# Substitutions in an antibody Fv directed at a Bacillaceae universal stress protein

The target was a universal stress protein from Bacillaceae: MLRLKSILLASDGSPHASKAAEHVVTLLKGGTEYKLMIVHVIDHEASKRDAWLCMNPGARQREREEKLKPVCNIFEKAELAYSVNLTKGDPAEEIMLCSQKENVDMIVIGSRGLNAIQELMLGSVCHKVVQKADRPVLVVR

The starting Fv, with VH and VL each numbered sequentially, was: VH: QVQLVQSGAEVKKPGASVKVSCKAFGYTFTFLFLHWVRQAPGQGLEWVGWILPLVGSTRYAQKFQGRVTMTRDTSISTAYMELSRLRSDDTAVYYCARADFNVDFAGDSWGQGTMVTVSS VL: DIQMTQSPSSVSASVGDRVTIACQASQYIGSNLNWYQQRPGKAPQLLIYKASNLQSGVPSRFSGSGSGTDFTLTINSLQPEDFATYYCQQGKKLPWTFGGGTKLEIK

The two are predicted to dock like this:
């Protein structure tokens, strides 16, 4: 009956990504079957920082924990099984490629990212994913 | 090729602690939950807990809460399970198993097992 | 915890036979039922996940069916390598819980 079996949550560690994760919890509590994946894309600025952090593995680990732990905690508290995919590149393109590779039923994304200053505008990643994705996109404000 | 390689057999006395390692090959260690499951001689399988290596979060079965600690070292793709205040009924083979997205988080790859014998 | 009841506890069969193993959950688990094969002295190996999906590399003579609380593993035309112990496992809730096992022995 329910057709929603796999969900890709795009997360950049922002509060909007955490809100999106909480909404995924709500969706899946009512469903019978699911596969859940978090995708986190390391963009150009994160790639520069990652090069610096390769010389300091402890700092690199702490940064990854900081970025992802809030979403991971939400899913773990809800006792949801999941995996995490870390990729490099343009966030919107990598999110869409991951969704195609894994053939997910839906992409879930927060309306804004870490750098959002104005609450009234969609973030550029969210806008591009909504515009160009070939499958359902759920935007959580 | 996905492979989980565990540390060797251990013989311990009651009251001691044991630390079993599980080294991952052929996949991104931090992406997937790693479960620990034990099997007493001639018995079935019993879940001990899990760790998500990326963030270090853990969950333990109630009967092990307070006696088990699961950790990891992401730099060498290795998970650890430490069980303290050992009793004779902790004698078992301890397995690590990964839970992969592509098989709906079933245990699709298992370590070879580590025999832990607790005897006086 | 969700209790998993597996039957029979052992079965003797000949090469070429068809064998059916049953597994029952103490509460609704949907399709969250996995089957493992364990040969003596070896780790469990995944056969079937989500009740009916064959793991890569598993021969098609293995099949799984069922949903809710009642599940079946079927082995058609047994081969010598199939003599092992089989476990069901529910993945709906933590802790993972396993059936007591079914030992398949050569007649």

All structures were computed, and every statement about binding is a prediction drawn from a modelled interface rather than a measurement.

## 1. VH Gly107Leu + VL Asn32Leu

When VH Gly107Leu + VL Asn32Leu was introduced into the starting design, the predicted verdict for binding was improvement. In CDR-L1, Asn32 had only grazed target Glu33, a loop residue, whereas leucine packed against it. VH position 107, in CDR-H3, had no persistent target contact as either glycine or leucine. Elsewhere, VH Phe105 stopped packing on target Ser83.

Leucine can lie along the methylene groups of a glutamate, which may explain the gain, although an indirect effect of VH Leu107 on its loop could not be excluded. Both substitutions were carried forward, and this mutant became the incumbent, the best design so far.

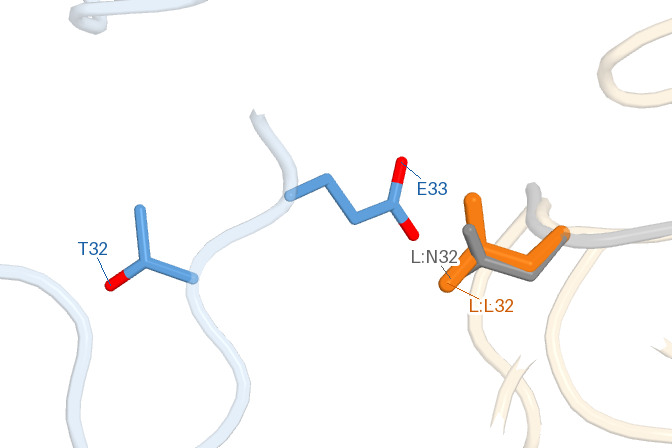
VL Asn32Leu beside target Thr32 and Glu33, with the old side chain in gray, the new one in orange and target residues in blue. In every panel, a dashed line is a polar contact in that particular model; only those that persist from model to model count as bonds in the text.

## 2. VH Phe101Val + VH Phe105Leu

The VH Phe101Val + VH Phe105Leu mutant was built from the incumbent and was predicted to be by far the weaker binder. These CDR-H3 rings had covered strand and loop residues of the target: Phe101 lay on Lys35, Leu36 and Met37, and Phe105 on Lys35, Ala81 and Tyr82. The mutant could not be placed reliably on the target, so its contacts were unknown. Smaller aliphatic side chains probably could not cover the same surface, but the loss could not be apportioned between them. Both phenylalanines were retained.

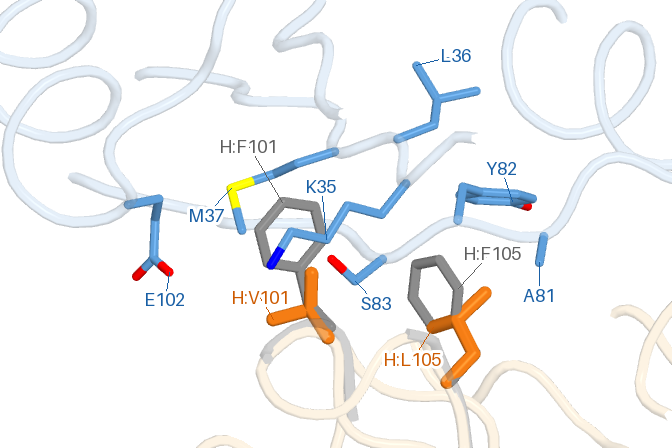
VH Phe101Val + VH Phe105Leu, laid onto the incumbent's pose, near target Lys35, Leu36, Met37, Ala81 and Tyr82.

## 3. VL Ser31Asn + VL Leu32Arg

VL Ser31Asn + VL Leu32Arg left the modelled hold on the target much looser than the incumbent's. In CDR-L1, Ser31 had hydrogen-bonded to target Glu33 through both backbone and side chain. Asparagine kept the backbone bond but otherwise only packed there. Arginine gave up leucine's packing on Glu33 and lay against target Tyr34, bonding to its backbone.

The added positive charge thus formed no salt bridge with the nearby glutamate. A poorer fit around Glu33 was a plausible cause of the loss, and neither substitution was kept.

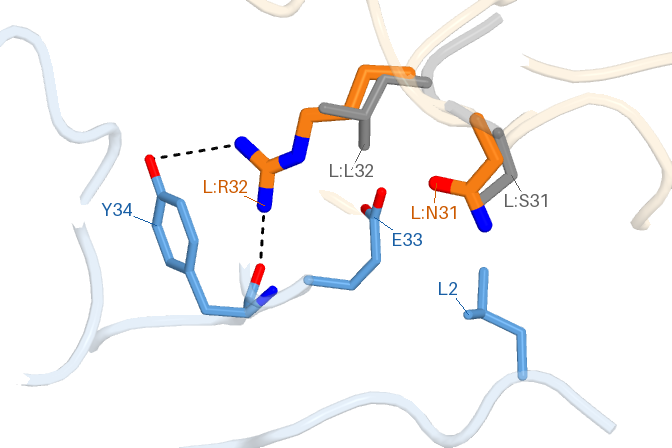
VL Ser31Asn + VL Leu32Arg with target Leu2, Glu33 and Tyr34.

## 4. VH Ser57Tyr + VH Phe101Ile

Against the incumbent, VH Ser57Tyr + VH Phe101Ile likely lost on binding, by a wide predicted margin. Ser57 in CDR-H2 had hydrogen-bonded to Glu76 on a target helix, while VH Phe101 had covered target Lys35, Leu36 and Met37. No trustworthy model of the new complex emerged, and the incumbent stood.

As in mutant 2, a β-branched residue had replaced the ring at VH 101, suggesting a need for a broad aromatic surface there. However, tyrosine might also have been too bulky for the serine's place.

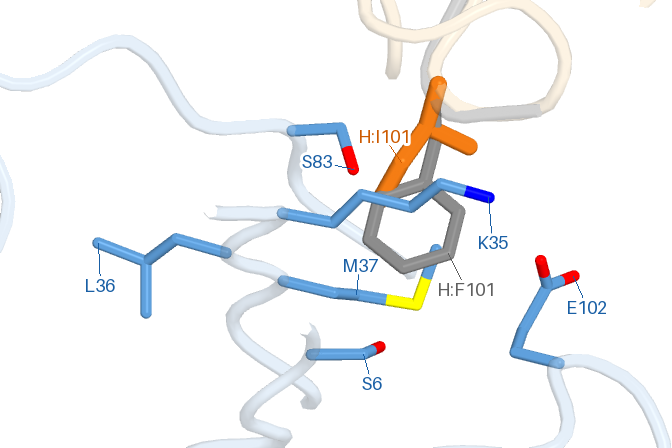
VH Phe101Ile among target Ser6, Lys35, Leu36, Met37, Ser83 and Glu102.

## 5. VL Leu32Val

Relative to the incumbent, VL Leu32Val was predicted to leave binding essentially unchanged. Valine packed against target Glu33 as leucine had, and VH Phe105 regained its contact with target Ser83. A shorter aliphatic side chain apparently sufficed at this CDR-L1 position but offered no advantage, so leucine stayed.

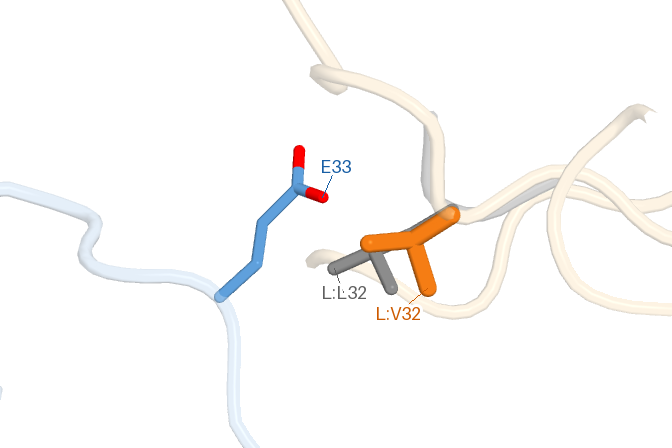
VL Leu32Val next to target Glu33.

## 6. VH Asn102His

The binder was modified through VH Asn102His, and its predicted affinity rose. The CDR-H3 asparagine had made only glancing contact with target Lys35 and Glu102. Histidine packed against Glu102, a helix residue, and hydrogen-bonded to it. An imidazole can donate a hydrogen bond to a carboxylate while presenting more surface than an amide, which probably accounted for the gain. This mutant became the incumbent.

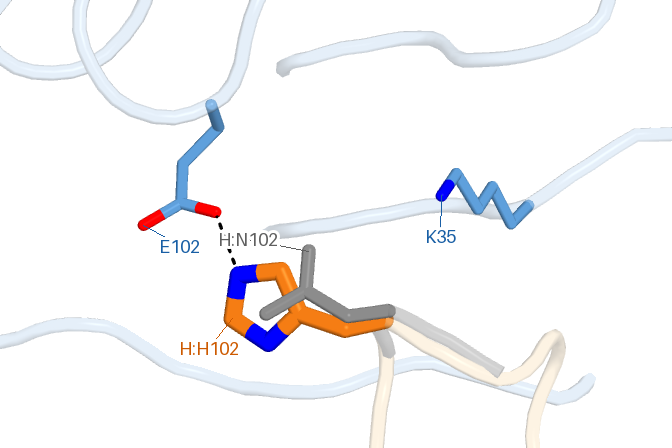
VH Asn102His with target Lys35 and Glu102.

## 7. VH His102Tyr + VL Ser31Tyr

With VH His102Tyr + VL Ser31Tyr introduced, the computed verdict was severe impairment of binding. VH Tyr102 preserved both the hydrogen bond and the packing with target Glu102. VL Tyr31, by contrast, rested on target Glu33 without the serine's hydrogen bonds, and VL Leu32 lost its packing there. At target Lys35, packing by VH Asp104 replaced that by VH Phe105.

Together with mutant 3, this pointed to a need for a small hydrogen-bonding residue at VL 31, although neither mutant changed that position alone. The pair was discarded.

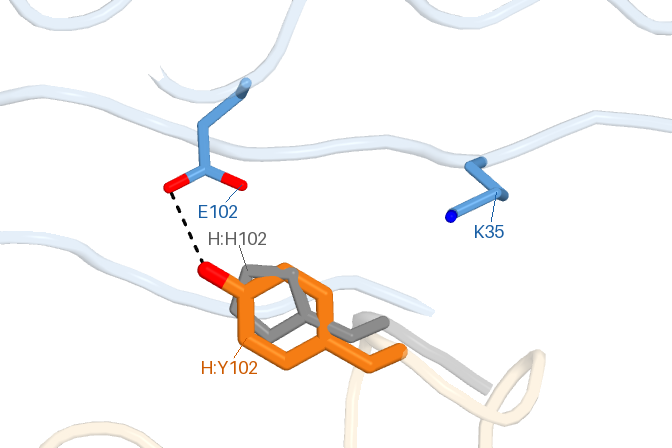
VH His102Tyr beside target Lys35 and Glu102.

## 8. VH Phe31Ser + VH Leu32Glu

Built from the incumbent, the VH Phe31Ser + VH Leu32Glu mutant was modelled as the stronger binder. Phe31 in CDR-H1 had packed along target Val84, Asn85 and Leu86 and formed a backbone-to-backbone hydrogen bond with Val84, a strand residue. Serine kept that bond and shed the packing. VH Leu32 had just brushed target Ser83, and glutamate lay equally lightly against Tyr82 and Ser83.

These contacts did not explain the improvement, though they showed that the main-chain pairing could survive without the ring. Both substitutions were carried forward.

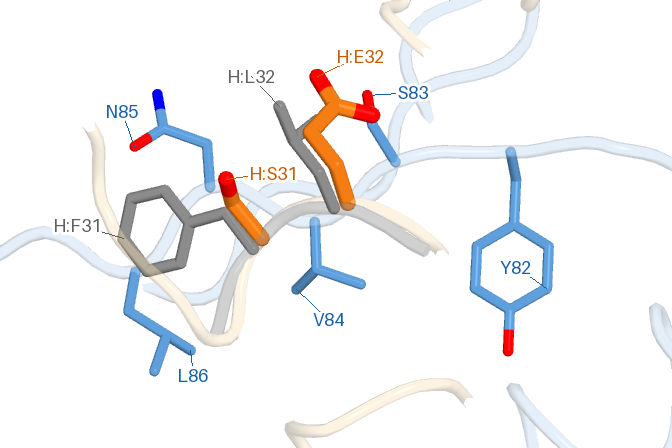
VH Phe31Ser + VH Leu32Glu along target residues Tyr82 to Leu86.

## 9. VH Arg59Lys

Against the incumbent, VH Arg59Lys likely tied on predicted binding. The CDR-H2 arginine had formed a salt bridge with target Glu79 and a hydrogen bond to the backbone of target Glu76. Lysine, also positively charged, kept only the salt bridge, which suggested that the bond to the backbone contributed little. Arginine remained in place.

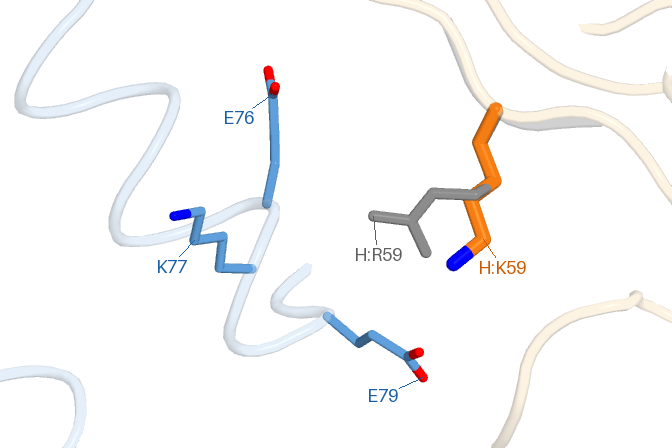
VH Arg59Lys near target Glu76, Lys77 and Glu79.

## 10. VH Phe105Gln

VH Phe105Gln left the expected hold on the target looser than the incumbent's. The ring had spanned target Lys35, Ala81 and Tyr82, whereas glutamine packed only on Ala81 and hydrogen-bonded to Ser83. Target Ser83 also gained a hydrogen bond with VH Glu32 and packing from VH Phe101.

The new polar contacts apparently did not repay the loss of a ring lying against lysine and tyrosine, perhaps because polar groups must shed water to pair. This single substitution supported a role for Phe105 itself, and the phenylalanine was kept.

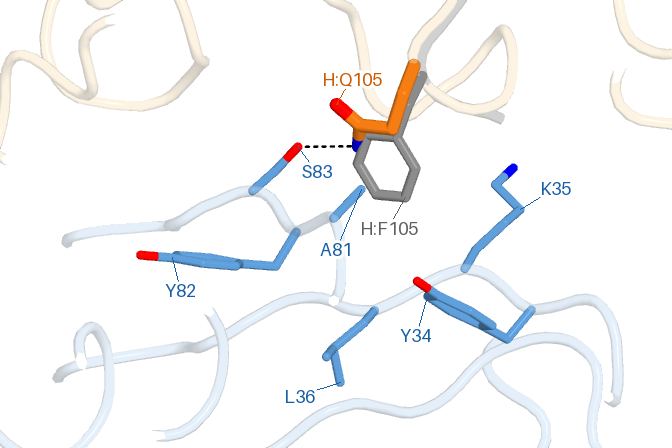
VH Phe105Gln with target Lys35, Ala81, Tyr82 and Ser83.

## 11. VH Leu54Val + VH Asp104Gln

VH Leu54Val + VH Asp104Gln was predicted to leave the Fv neither a better nor a poorer binder than the incumbent. In CDR-H2, valine retained leucine's hydrophobic contacts with target Leu68, Val84 and Leu86, and its backbone bonded to target Gln61. In CDR-H3, glutamine lay against target Lys35 as aspartate had.

Elsewhere, VH Ser31 gained a hydrogen bond to the backbone of target Val84, and VH Glu32 and Phe101 engaged target Ser83. Meanwhile, target Glu33 lost the backbone bond from VL Ser31 and the packing from VL Leu32. These shifts may have cancelled out, and neither substitution was adopted.

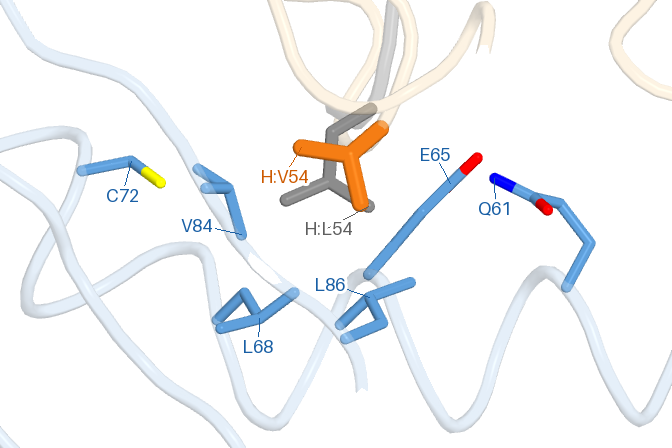
VH Leu54Val among target Gln61, Leu68, Val84 and Leu86.

## 12. VH Leu52Gln

The Fv was altered through VH Leu52Gln, and its computed affinity rose. This CDR-H2 position packed against target Tyr82 both before and after the change. The differences lay elsewhere, as VH Glu32 settled against target Ser83 and VL Leu94, in CDR-L3, against target Glu79. Glutamine may have allowed the Fv to seat a little differently, but its own contacts gave no explanation. The mutant became the incumbent.

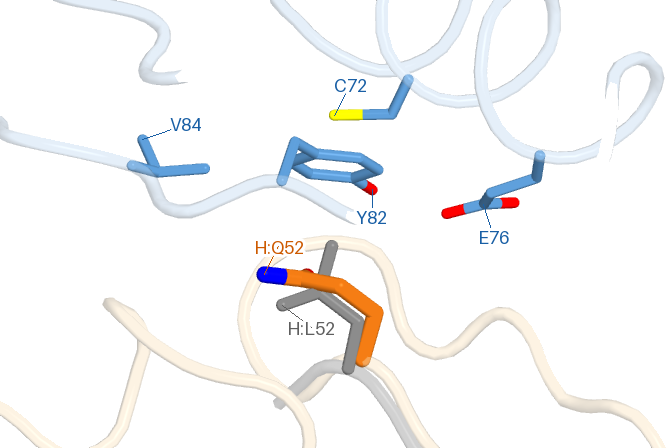
VH Leu52Gln with target Cys72, Glu76, Tyr82 and Val84.

## 13. VH Phe33Tyr + VH His102Phe

When VH Phe33Tyr + VH His102Phe was introduced, the predicted verdict was impaired binding. In CDR-H1, tyrosine maintained the packing on target Tyr82 and extended it to Ala81. VH Phe102 bonded through its backbone to target Lys35 but lost histidine's hydrogen bond and packing with target Glu102. VL Leu94 also came away from target Glu79.

A phenyl ring has no donor to offer a carboxylate, so the result fitted the interpretation of mutant 6, although a cost from VH Tyr33 remained possible. The incumbent was retained.

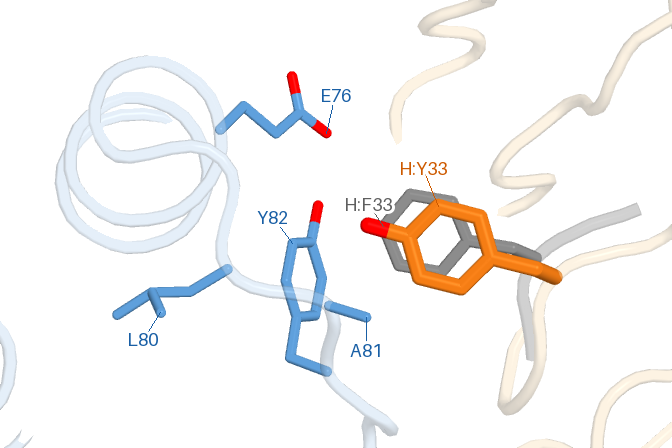
VH Phe33Tyr beside target Glu76, Leu80, Ala81 and Tyr82.

## 14. VH Phe101Trp

The VH Phe101Trp mutant, derived from the incumbent, was predicted to bind neither more strongly nor more weakly. Tryptophan kept the packing on target Lys35, Leu36, Met37, Ser83 and Glu102 and reached further, to Ser6 and Val104. It also hydrogen-bonded to Glu102 and, through its backbone, to Lys35. VH Thr74 met target Gln61, while VH His102 ceased to pack on target Glu102.

The site therefore accommodated a larger aromatic ring, but possibly at the expense of the adjacent histidine. Phenylalanine stayed.

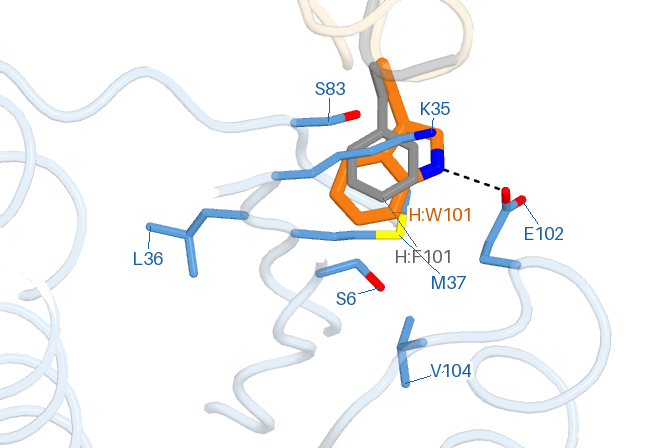
VH Phe101Trp among target Ser6, Lys35, Leu36, Met37, Ser83, Glu102 and Val104.

## 15. VL Lys92His

Set against the incumbent, VL Lys92His likely drew level on modelled binding. The CDR-L3 lysine had scarcely reached target Gly31, and histidine made no lasting contact. VH Thr74 gained packing on target Gln61, and VL Lys50 lost it on target Glu33. The position seemed too peripheral to matter much, and the substitution was not taken up.

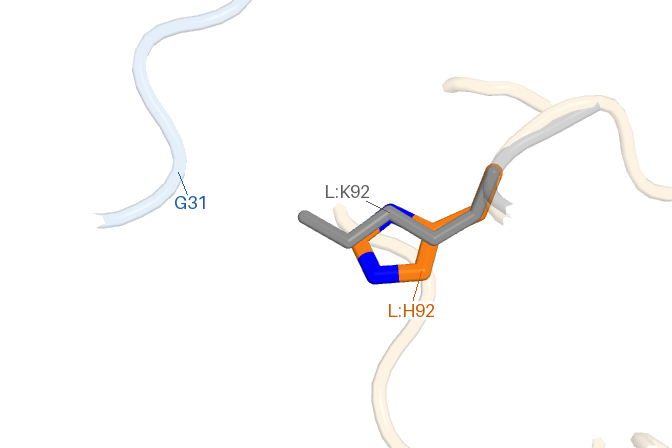
VL Lys92His near target Gly31.

## 16. VH Asp104Glu

Compared with the incumbent, VH Asp104Glu was predicted to leave binding about the same. In the incumbent, this CDR-H3 aspartate only skimmed target Tyr34 and Lys35. The longer glutamate packed against Lys35 without forming a salt bridge, and VH Thr74 again met target Gln61. As with glutamine in mutant 11, extra reach appeared to bring little, and aspartate was retained.

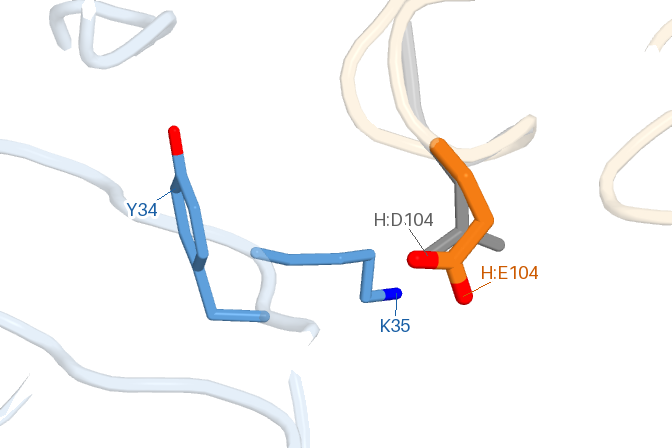
VH Asp104Glu with target Tyr34 and Lys35.

## The resulting design and the target's preferences

The best design overall was mutant 12, which carried VH Phe31Ser + Leu32Glu + Leu52Gln + Asn102His + Gly107Leu and VL Asn32Leu. It was predicted to bind far better than the starting Fv, and its interface was modelled with confidence.

Its sequence was: VH: QVQLVQSGAEVKKPGASVKVSCKAFGYTFTSEFLHWVRQAPGQGLEWVGWIQPLVGSTRYAQKFQGRVTMTRDTSISTAYMELSRLRSDDTAVYYCARADFHVDFALDSWGQGTMVTVSS VL: DIQMTQSPSSVSASVGDRVTIACQASQYIGSLLNWYQQRPGKAPQLLIYKASNLQSGVPSRFSGSGSGTDFTLTINSLQPEDFATYYCQQGKKLPWTFGGGTKLEIK

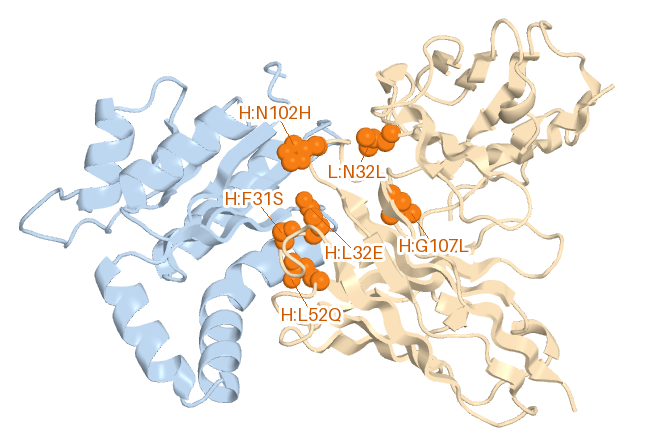
The whole final complex, with the target in pale blue, the binder in pale orange and side chains that differ from the start as orange spheres.

The predictions favored aromatic residues in CDR-H3 over the target surface formed by Lys35 to Met37 and Ala81 to Ser83: phenylalanine or tryptophan at VH 101, and phenylalanine at VH 105. Beside them, histidine at VH 102 supplied a hydrogen bond to target Glu102. Target Glu33 was best served by serine at VL 31, with leucine or valine at VL 32.

In CDR-H1, the backbone of VH 31 paired with target Val84, and serine there was preferred jointly with glutamate at VH 32. Target Tyr82 was met by VH Phe33 and by VH 52, where glutamine outperformed leucine, while the hydrophobic patch at target Leu68 and Val84 accepted leucine or valine at VH 54. VH Trp50, Val55, Ser57 and Arg72 engaged the helical face from target Glu65 to Glu76, although none was varied alone.

The predictions argued against glutamine at VH 105 and, on the evidence of paired substitutions only, against aliphatic replacements for the CDR-H3 phenylalanines, phenylalanine or tyrosine at VH 102, tyrosine at VH 33 or VH 57, larger residues at VL 31 and arginine at VL 32. The changes tried at VH 59, VH 104 and VL 92 made little predicted difference.